The target is a bacterial protein containing a polymerase nucleotidyl transferase domain, and the binder is a miniprotein of 70 residues.

Target sequence: MPVRSLNSSVLKWPDEKSVVNSLKEWVEEIAKSQRDIKKVGYFGSYSRGDWGVGSDLDVIIVMKNTAIPFDKRSEKWDLSKIPVPVDLLIYTEDEIEKMKNSNAKFYKIVEEEIKWIYP

Starting binder: QEFELVIVSRPARAAERRSERELVRNARWYARRHLADLSGRLVFLGYRMVRAPDGSDELVMRFRFRRERR

Computed backbone of the complex, before any changes:
């Protein structure tokens, strides 16, 4: 039996609720084996409510410490449970505190937008 | 076998910094994710803005998927 062309499929880009639920589930799983995770949150278009087709999720993980260089920290994480592309930034607590104390522009933007979903 | 895959949702607001190339890349990634169990070629056909029945604007991106024969 030849399979005729499948009908047109219509997909919707994931909304904030869907993405956040996936992020929460993902964090619960990784926290079981990654005890150094202190906080996880998201910012950017999903947090502001201006997401749309093609939006990625901007995620911050704050860890107690890590020996891995900043530009290599995101490479080991399996993000496949999250239904949009993820822009993952991983900081240590000391790095976050340093940004806060220096009034870094990026820290101010994150502070205004961040929605912490872990712990 | 061939079929059309359509991604539709609201457009990102102007503050979103995504170029057309990034938009298409992310949409292809999303489409591919939904076709993960099928081997085949996904061809971007274009996008357009449309007015939804409720009066909102939507971005419609169209792809053609050609399933690879075994």
């Amino acid at each position: 039996m030849p399979v005729r062309s499948l009908n047109s499929s219509v997909l919707k880009w994931p909304d904030e609720k869907s993405v956040v639920n996936s992020l929460k589930e993902w964090v619960e799983e990784i926290a079981k084996s990654q005890r150094d995770i202190k906080k996880v949150g998201y910012f950017g278009s999903y947090s502001r409510g201006d997401w749309g087709v093609g939006s990625d999720l901007d995620v911050i993980i704050v860890m107690k410490n890590t020996a891995i260089p900043f530009d290599k920290r995101s490479e080991k994480w399996d993000l496949s449970k999250i239904p949009v592309p993820v822009d993952l930034l991983i900081y240590t607590e000391d790095e976050i505190e340093k940004m806060k104390n220096s009034n870094a522009k990026f820290y101010k933007i994150v502070e205004e937008e961040i929605k912490w979903i872990y712990p | 076998q061939e079929f059309e895959l359509v991604i539709v949702s609201r457009p990102a607001r102007a503050a979103e910094r995504r170029s057309e190339r990034e938009l298409v890349r992310n949409a292809r990634w999303y489409a591919r994710r939904h076709l993960a169990d099928l081997s085949g070629r996904l061809v971007f056909l274009g996008y357009r803005m449309v007015r939804a029945p409720d009066g909102s604007d939507e971005l419609v991106m169209r792809f053609r998927f050609r399933r690879e024969r075994r």

The site includes an exposed target strand, S8 to K12, which pairs with the binder's first strand and leads into target W13 and P14. Beside it lie two target loops: G49 to D56, which meets a long binder loop, and S80 to P85, which meets the binder's helix. All structures and binding outcomes here are computed predictions, not measurements.

Each mutant is built on the best design so far, called the incumbent, and compared with it. Mutations are always in the binder, and target residues are labelled as such.

## Mutant 1: E2S, R33I, L59F

E2 grazes target L6, R33 in the helix hydrogen-bonds to the backbone of target S80, and L59 in the third strand rests on target V53. Changing all three makes computed binding go down sharply, and no reliable complex is modelled. Isoleucine cannot supply arginine's hydrogen bond, which may contribute, though no single mutation can be blamed.

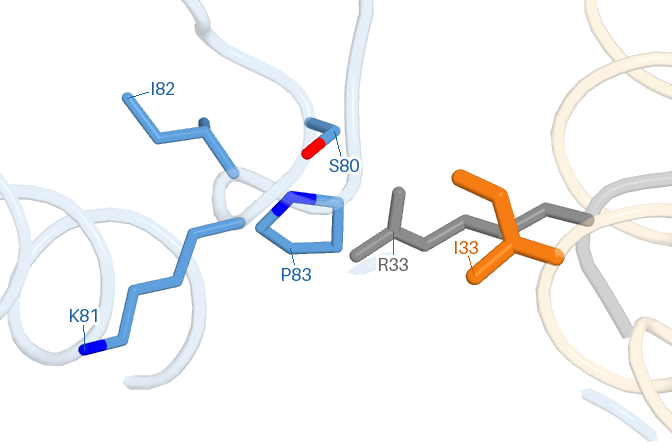
R33I near target S80 to P83, with the old side chain gray, the new one orange and target residues blue. Here and below, any dashes link polar atoms that lie close in one sampled model; the text goes by what most predictions agree on, which may be fewer bonds.

## Mutant 2: S9Y, R13N, R18Y

S9 in the first strand lies against target W13. In the loop, R13 makes a backbone hydrogen bond with target D50, and R18 a salt bridge with target D56. The mutant is far inferior by the score. Its placement is uncertain, so crowding by tyrosine at position 9 is only a guess.

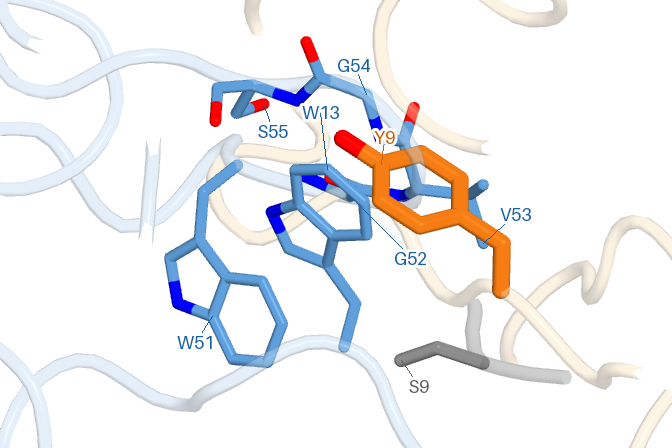
S9Y near target W13 and W51 to S55, with the mutant laid onto the earlier design's pose.

## Mutant 3: F3W, S9L

Two first-strand residues grow: F3, which touches target N7, and S9, next to target W13. The pair is predicted to be strongly deleterious. No dependable pose emerges to show whether either larger side chain fits.

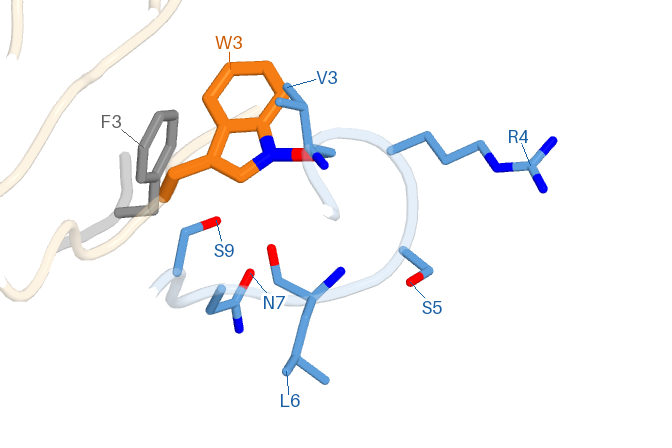
F3W beside target V3 to N7 and S9.

## Mutant 4: A12M, R18Y

Loop residue A12 only brushes target D50 to V53 and S55, while R18 pairs with the charge of target D56. These mutations are predicted to be neutral, and the starting design stays. M12 lies against target G52 and S55, and Y18 contacts target D56 and hydrogen-bonds to it. The new contacts may offset the loss of the salt bridge and of the bond from binder E16 to target S45.

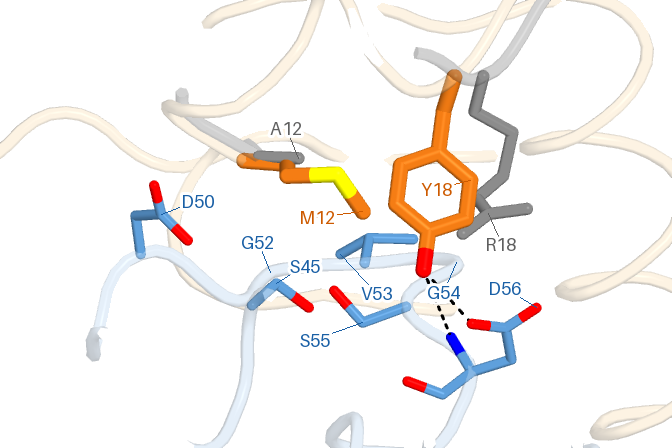
A12M and R18Y among target S45, D50 and G52 to D56.

## Mutant 5: E2N, Y30Q

E2 has only its glancing contact with target L6, but Y30 in the helix covers target L11 to P14 and hydrogen-bonds to the backbone of target K12. Replacing them is predicted to impair binding severely, leaving no trustworthy pose. Plausibly, flexible, polar glutamine cannot substitute for a ring on this largely hydrophobic patch.

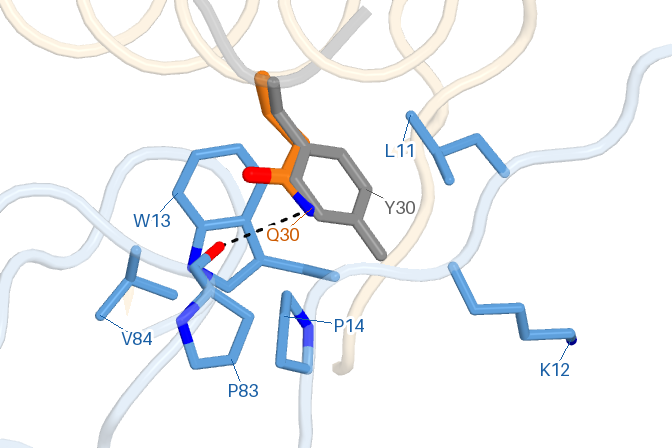
Y30Q facing target L11 to P14, P83 and V84.

## Mutant 6: F3Y, L5I, R10D

F3 and L5 touch target N7 and L11, respectively. Loop residue R10 lies on target W51 and hydrogen-bonds to the backbone of target G49 and W51. Computed binding goes down, and the complex cannot be placed with confidence. One likely cost is aspartate, which is short and cannot donate hydrogen bonds to backbone carbonyls.

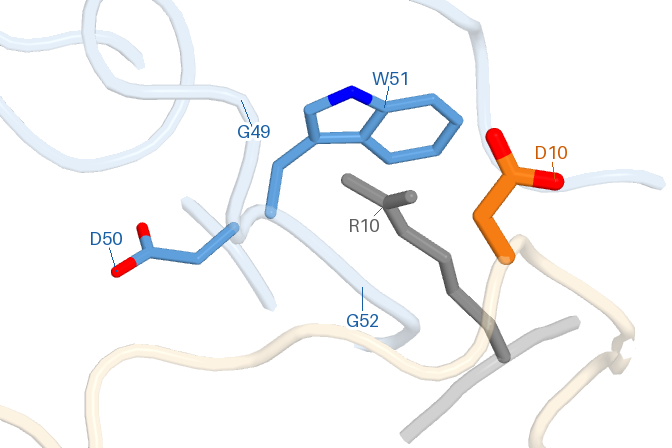
R10D beside target G49 to G52.

## Mutant 7: A12R, Y30F

A12, at the fringe of the target loop around D50, becomes long and basic. Y30 loses the hydroxyl from its ring on target L11 to P14. This mutant is superior by the score and becomes the incumbent.

R12 hydrogen-bonds to target S55 and the backbone of target D50. F30 keeps its contacts with target L11, W13 and P14, suggesting that the ring matters more than the lost bond to target K12. Binder I7 and V8 also gain packing, while R10 loses some hydrogen bonds. Either mutation could account for the gain.

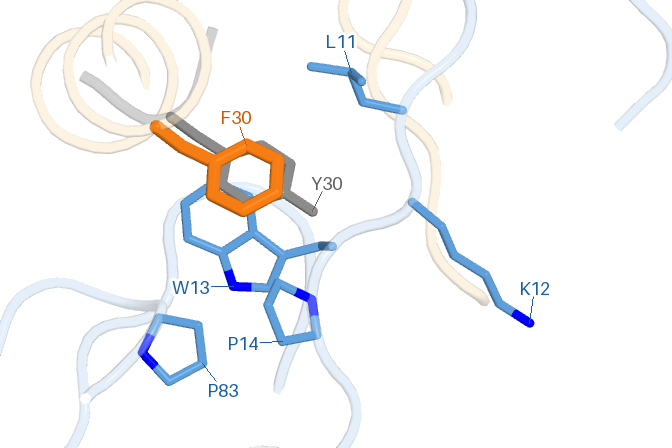
Y30F against target L11 to P14 and P83.

## Mutant 8: R10E, L35Y

R10 now touches target W51 and bonds to the backbone of target G49, while L35 in the helix has no steady partner. The combination is predicted to be deleterious. Y35 reaches target S9 and L11, but E10 hardly meets target W51, and binder R12 loses its hydrogen bonds. As with aspartate, an acid at position 10 seems poorly matched to the target loop's carbonyls.

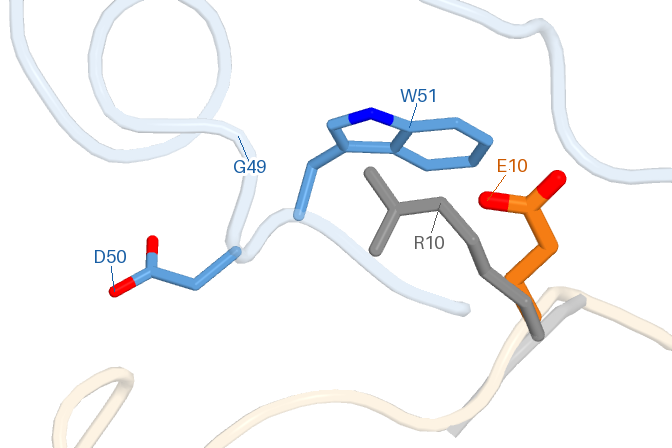
R10E next to target G49, D50 and W51.

## Mutant 9: V8K, F30M

V8 pairs through its backbone with target L11 and W13 and touches target V10 and K12. F30 sits on target L11, W13 and P14. Mutating both is predicted to impair binding. K8 preserves valine's contacts, whereas M30 loses target L11. The missing ring may be responsible, as may a positive charge placed beside target K12.

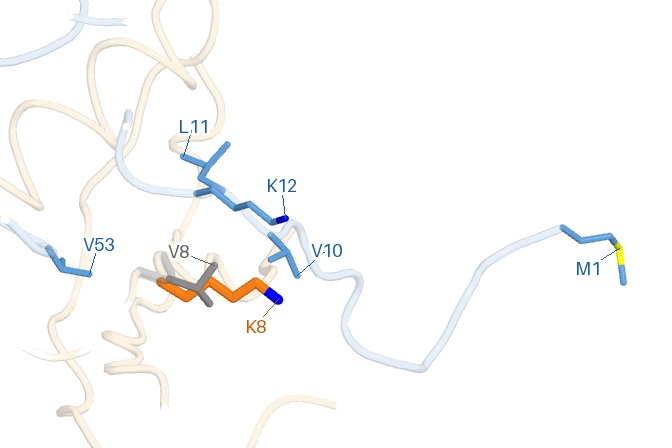
V8K with target M1, V10 to K12 and V53.

## Mutant 10: I7E, R12K, R17H

Strand residue I7 nestles among target L11, W13 and V53. In the loop, R12 bonds to target D50 and S55, and R17 sits near the like charge of target R48. Computed binding goes down steeply, with no credible pose. Burying glutamate among hydrophobic groups is the likeliest cause, although it is not tested alone.

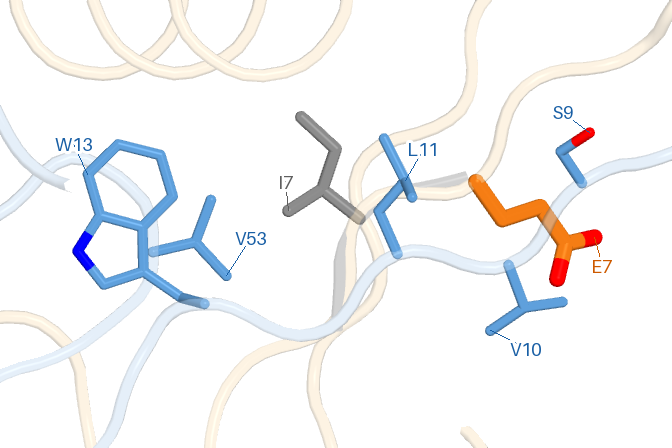
I7E amid target S9 to L11, W13 and V53.

## Mutant 11: V6F, S9Q, R12Y

V6 makes backbone hydrogen bonds with target S9 and L11. Binder S9 now touches target G52 and bonds to the backbone of target V53, while R12 engages target D50 and S55. The three mutations are predicted to improve binding greatly, and all pass into the new incumbent.

F6 keeps the strand pairing and adds contact with target V10. Q9 reaches target K12, W13 and W51 and hydrogen-bonds to the backbone of target W13. Y12 rests on target S55, and binder R10 and R13 recover bonds to the target loop's backbone. Glutamine may suit its position by combining reach with a polar tip, but the credit belongs to the set.

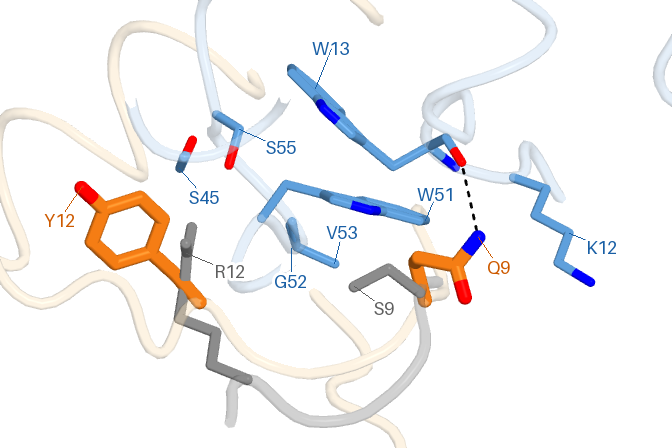
S9Q and R12Y with target K12, W13, W51 to V53 and S55.

## Mutant 12: L23R, R33K

In the helix, L23 lies on target G54 and R33 bonds to the backbone of target S80. By the score, the mutant is far inferior. Both contacts survive, and K33 adds a bond to target I82, so the local contacts do not explain the drop. Elsewhere, binder Q9 loses its hold on target K12 and W13, which may matter more.

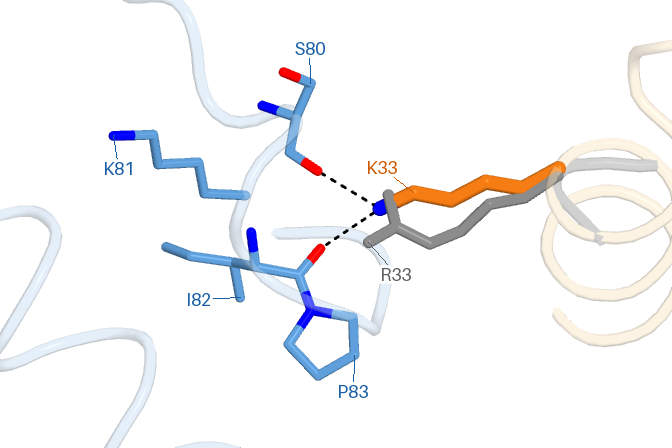
R33K alongside target S80 to P83.

## Mutant 13: Y12I, N26L

Y12 touches target S55. N26 in the helix fits against target G54 and P85, hydrogen-bonding to the glycine's backbone. These substitutions are predicted to be highly deleterious, and no reliable complex results. Leucine is about the size of asparagine but lacks its amide, so it may leave a target backbone group unsatisfied. Losing the Y12 ring could add to the cost.

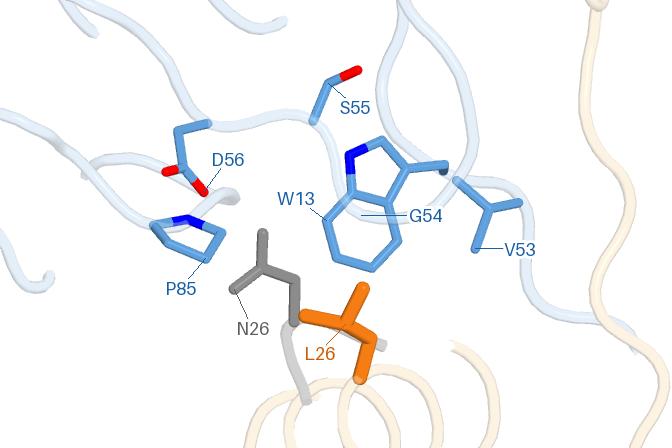
N26L near target W13, V53 to D56 and P85.

## Mutant 14: Q9D, L59T

Q9 spans target K12, W13 and W51, and L59 leans on target V53. With both shortened, computed binding goes down markedly. D9 touches only target V53, T59 has no steady contact, and binder F6 and Y12 lose their packing. The smaller side chains appear unable to reach the same partners.

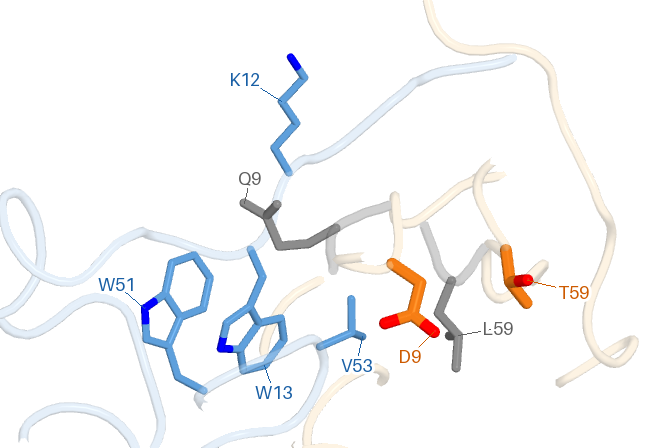
Q9D and L59T with target K12, W13, W51 and V53.

## Mutant 15: Y12R, E16S

Y12 lies on target S55, while E16 in the same binder loop forms a salt bridge with target R48 and sits near acidic target D58. The result is far inferior by the score. Neither new residue holds a steady contact, and binder Q9 and R10 each lose a hydrogen bond. Any relief of repulsion seems outweighed by a less well anchored loop.

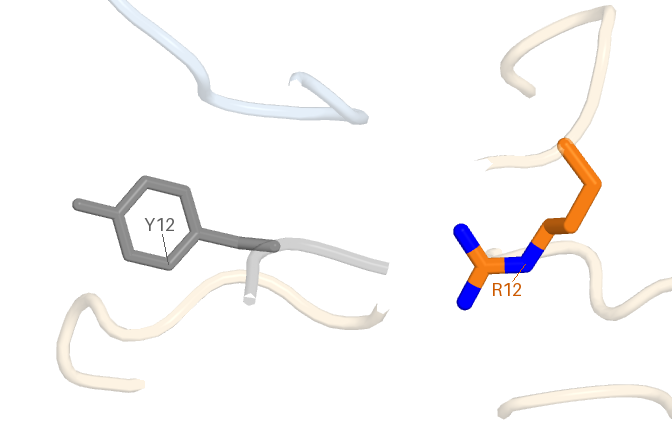
Y12R with the old binder laid onto the new pose and no target residue close enough to draw.

## Mutant 16: Y12R, A14K

Here the change at Y12, on target S55, accompanies one at A14, whose backbone bonds to that of target D50. Together they are predicted to impair binding greatly. R12 contacts target G52 and S55, and K14 touches target D50. However, backbone bonds from binder residues 13 to 15 to target D50 disappear, along with the E16 salt bridge. The loop's shape may count for more than added positive charge.

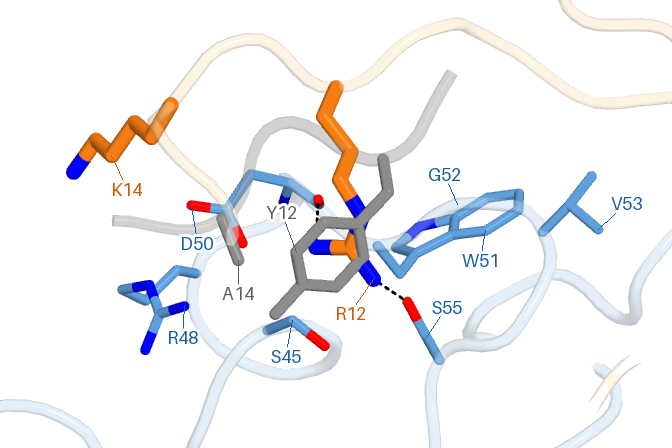
Y12R and A14K near target R48, D50 to V53 and S55.

## Mutant 17: E2Y, R10Q, L38D

E2 and L38 have no steady target contact, whereas R10 bonds to target G49, W51 and V53. Computed binding goes down. Y2 skims target N7, D38 stays out of contact, and Q10 merely brushes target K12. A neutral replacement also loses the loop contacts, suggesting that position 10 depends on arginine's length and charged, hydrogen-donating tip.

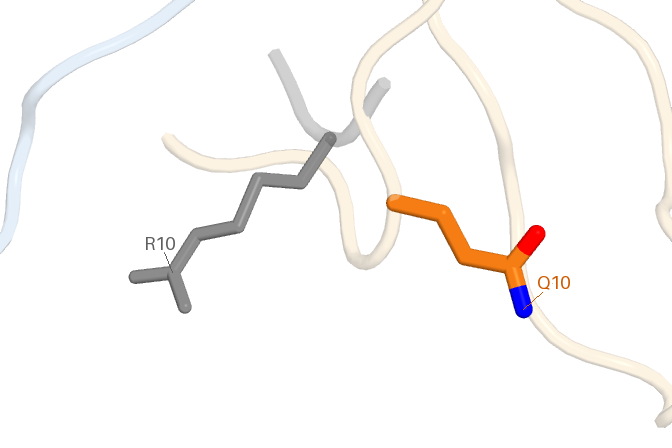
R10Q after laying the old binder onto the new pose, with no target residue near enough to show.

## Mutant 18: Q9D, Y12R, R69P

Q9 contacts target K12, W13 and W51, Y12 contacts target S55, and R69 near the binder's end has no steady partner. This set is predicted to be strongly deleterious. D9 gains a salt bridge with target K12 but leaves target W13, R12 finds no lasting contact, and the backbone bonds to target D50 vanish again. The new charge pair apparently cannot repay those losses.

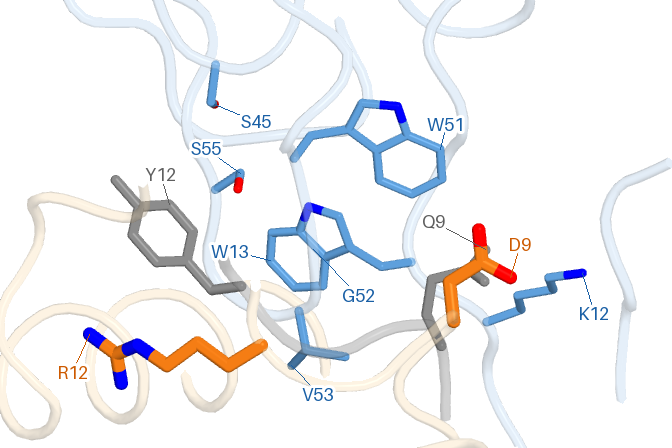
Q9D and Y12R among target K12, W13, W51 to V53 and S55.

## Mutant 19: V8E, Q9D, R33K

V8 pairs with the backbone of target L11 and W13, Q9 lies across target K12, W13 and W51, and R33 bonds to target S80. The mutant is much inferior by the score, and its pose is unresolved. Adjacent acids may be costly to strip of water at the interface, though their effect cannot be separated from that of R33K.

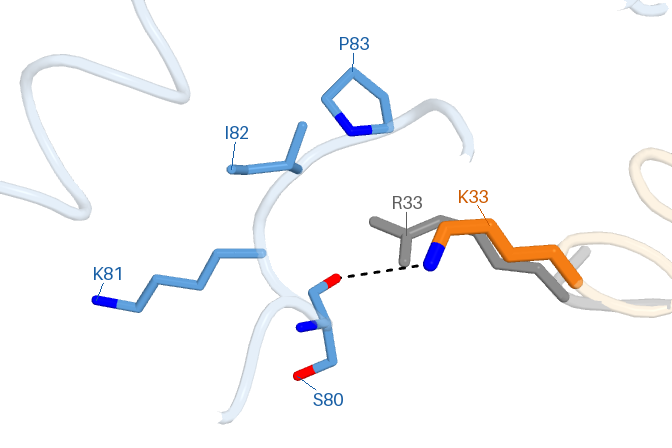
R33K close to target S80, K81, I82 and P83.

## What this target wants from a binder

The best design is mutant 11, which carries V6F, S9Q, A12Y and Y30F relative to the start. It is far superior to the start by the score, and its interface is predicted with confidence.

Final binder: QEFELFIVQRPYRAAERRSERELVRNARWFARRHLADLSGRLVFLGYRMVRAPDGSDELVMRFRFRRERR

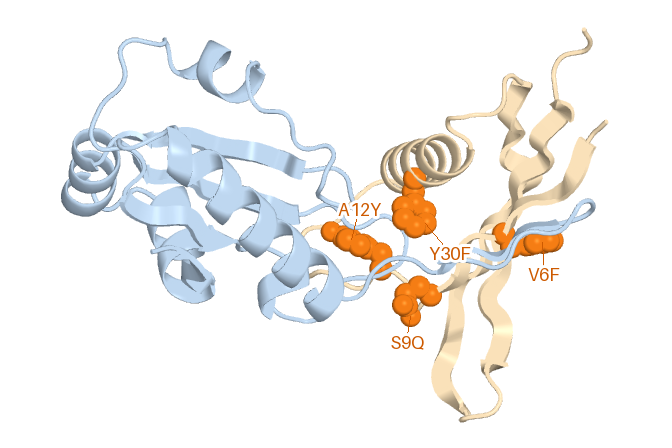
The final complex, with the target pale blue, the binder pale orange and side chains that differ from the start as orange spheres.

The predictions favor a binder strand that pairs with the target through the backbones of positions 4, 6 and 8, with hydrophobic side chains from 5 to 8. The preferred combination has phenylalanine at 6 against target V10, glutamine at 9 reaching target W13 and W51, and tyrosine at 12 on target S55.

In the binder loop, they favor arginine at 10, backbone bonds from 13 to 15 to target D50, and a salt bridge from E16 to target R48. Position 18 can meet target D56 with arginine or, apparently, tyrosine. In the helix, they favor an aromatic ring at 30, with N26 and R33 bonding to the target backbone. The best design also retains W29 on target P83 to P85, and L59 and M61 on target V53.

The predictions disfavor acids at 7 to 10, bulky hydrophobic residues at 9, loss of the ring at 30, and replacing tyrosine at 12 once it is in place. Because every mutant combines mutations, these preferences for individual positions remain inferences.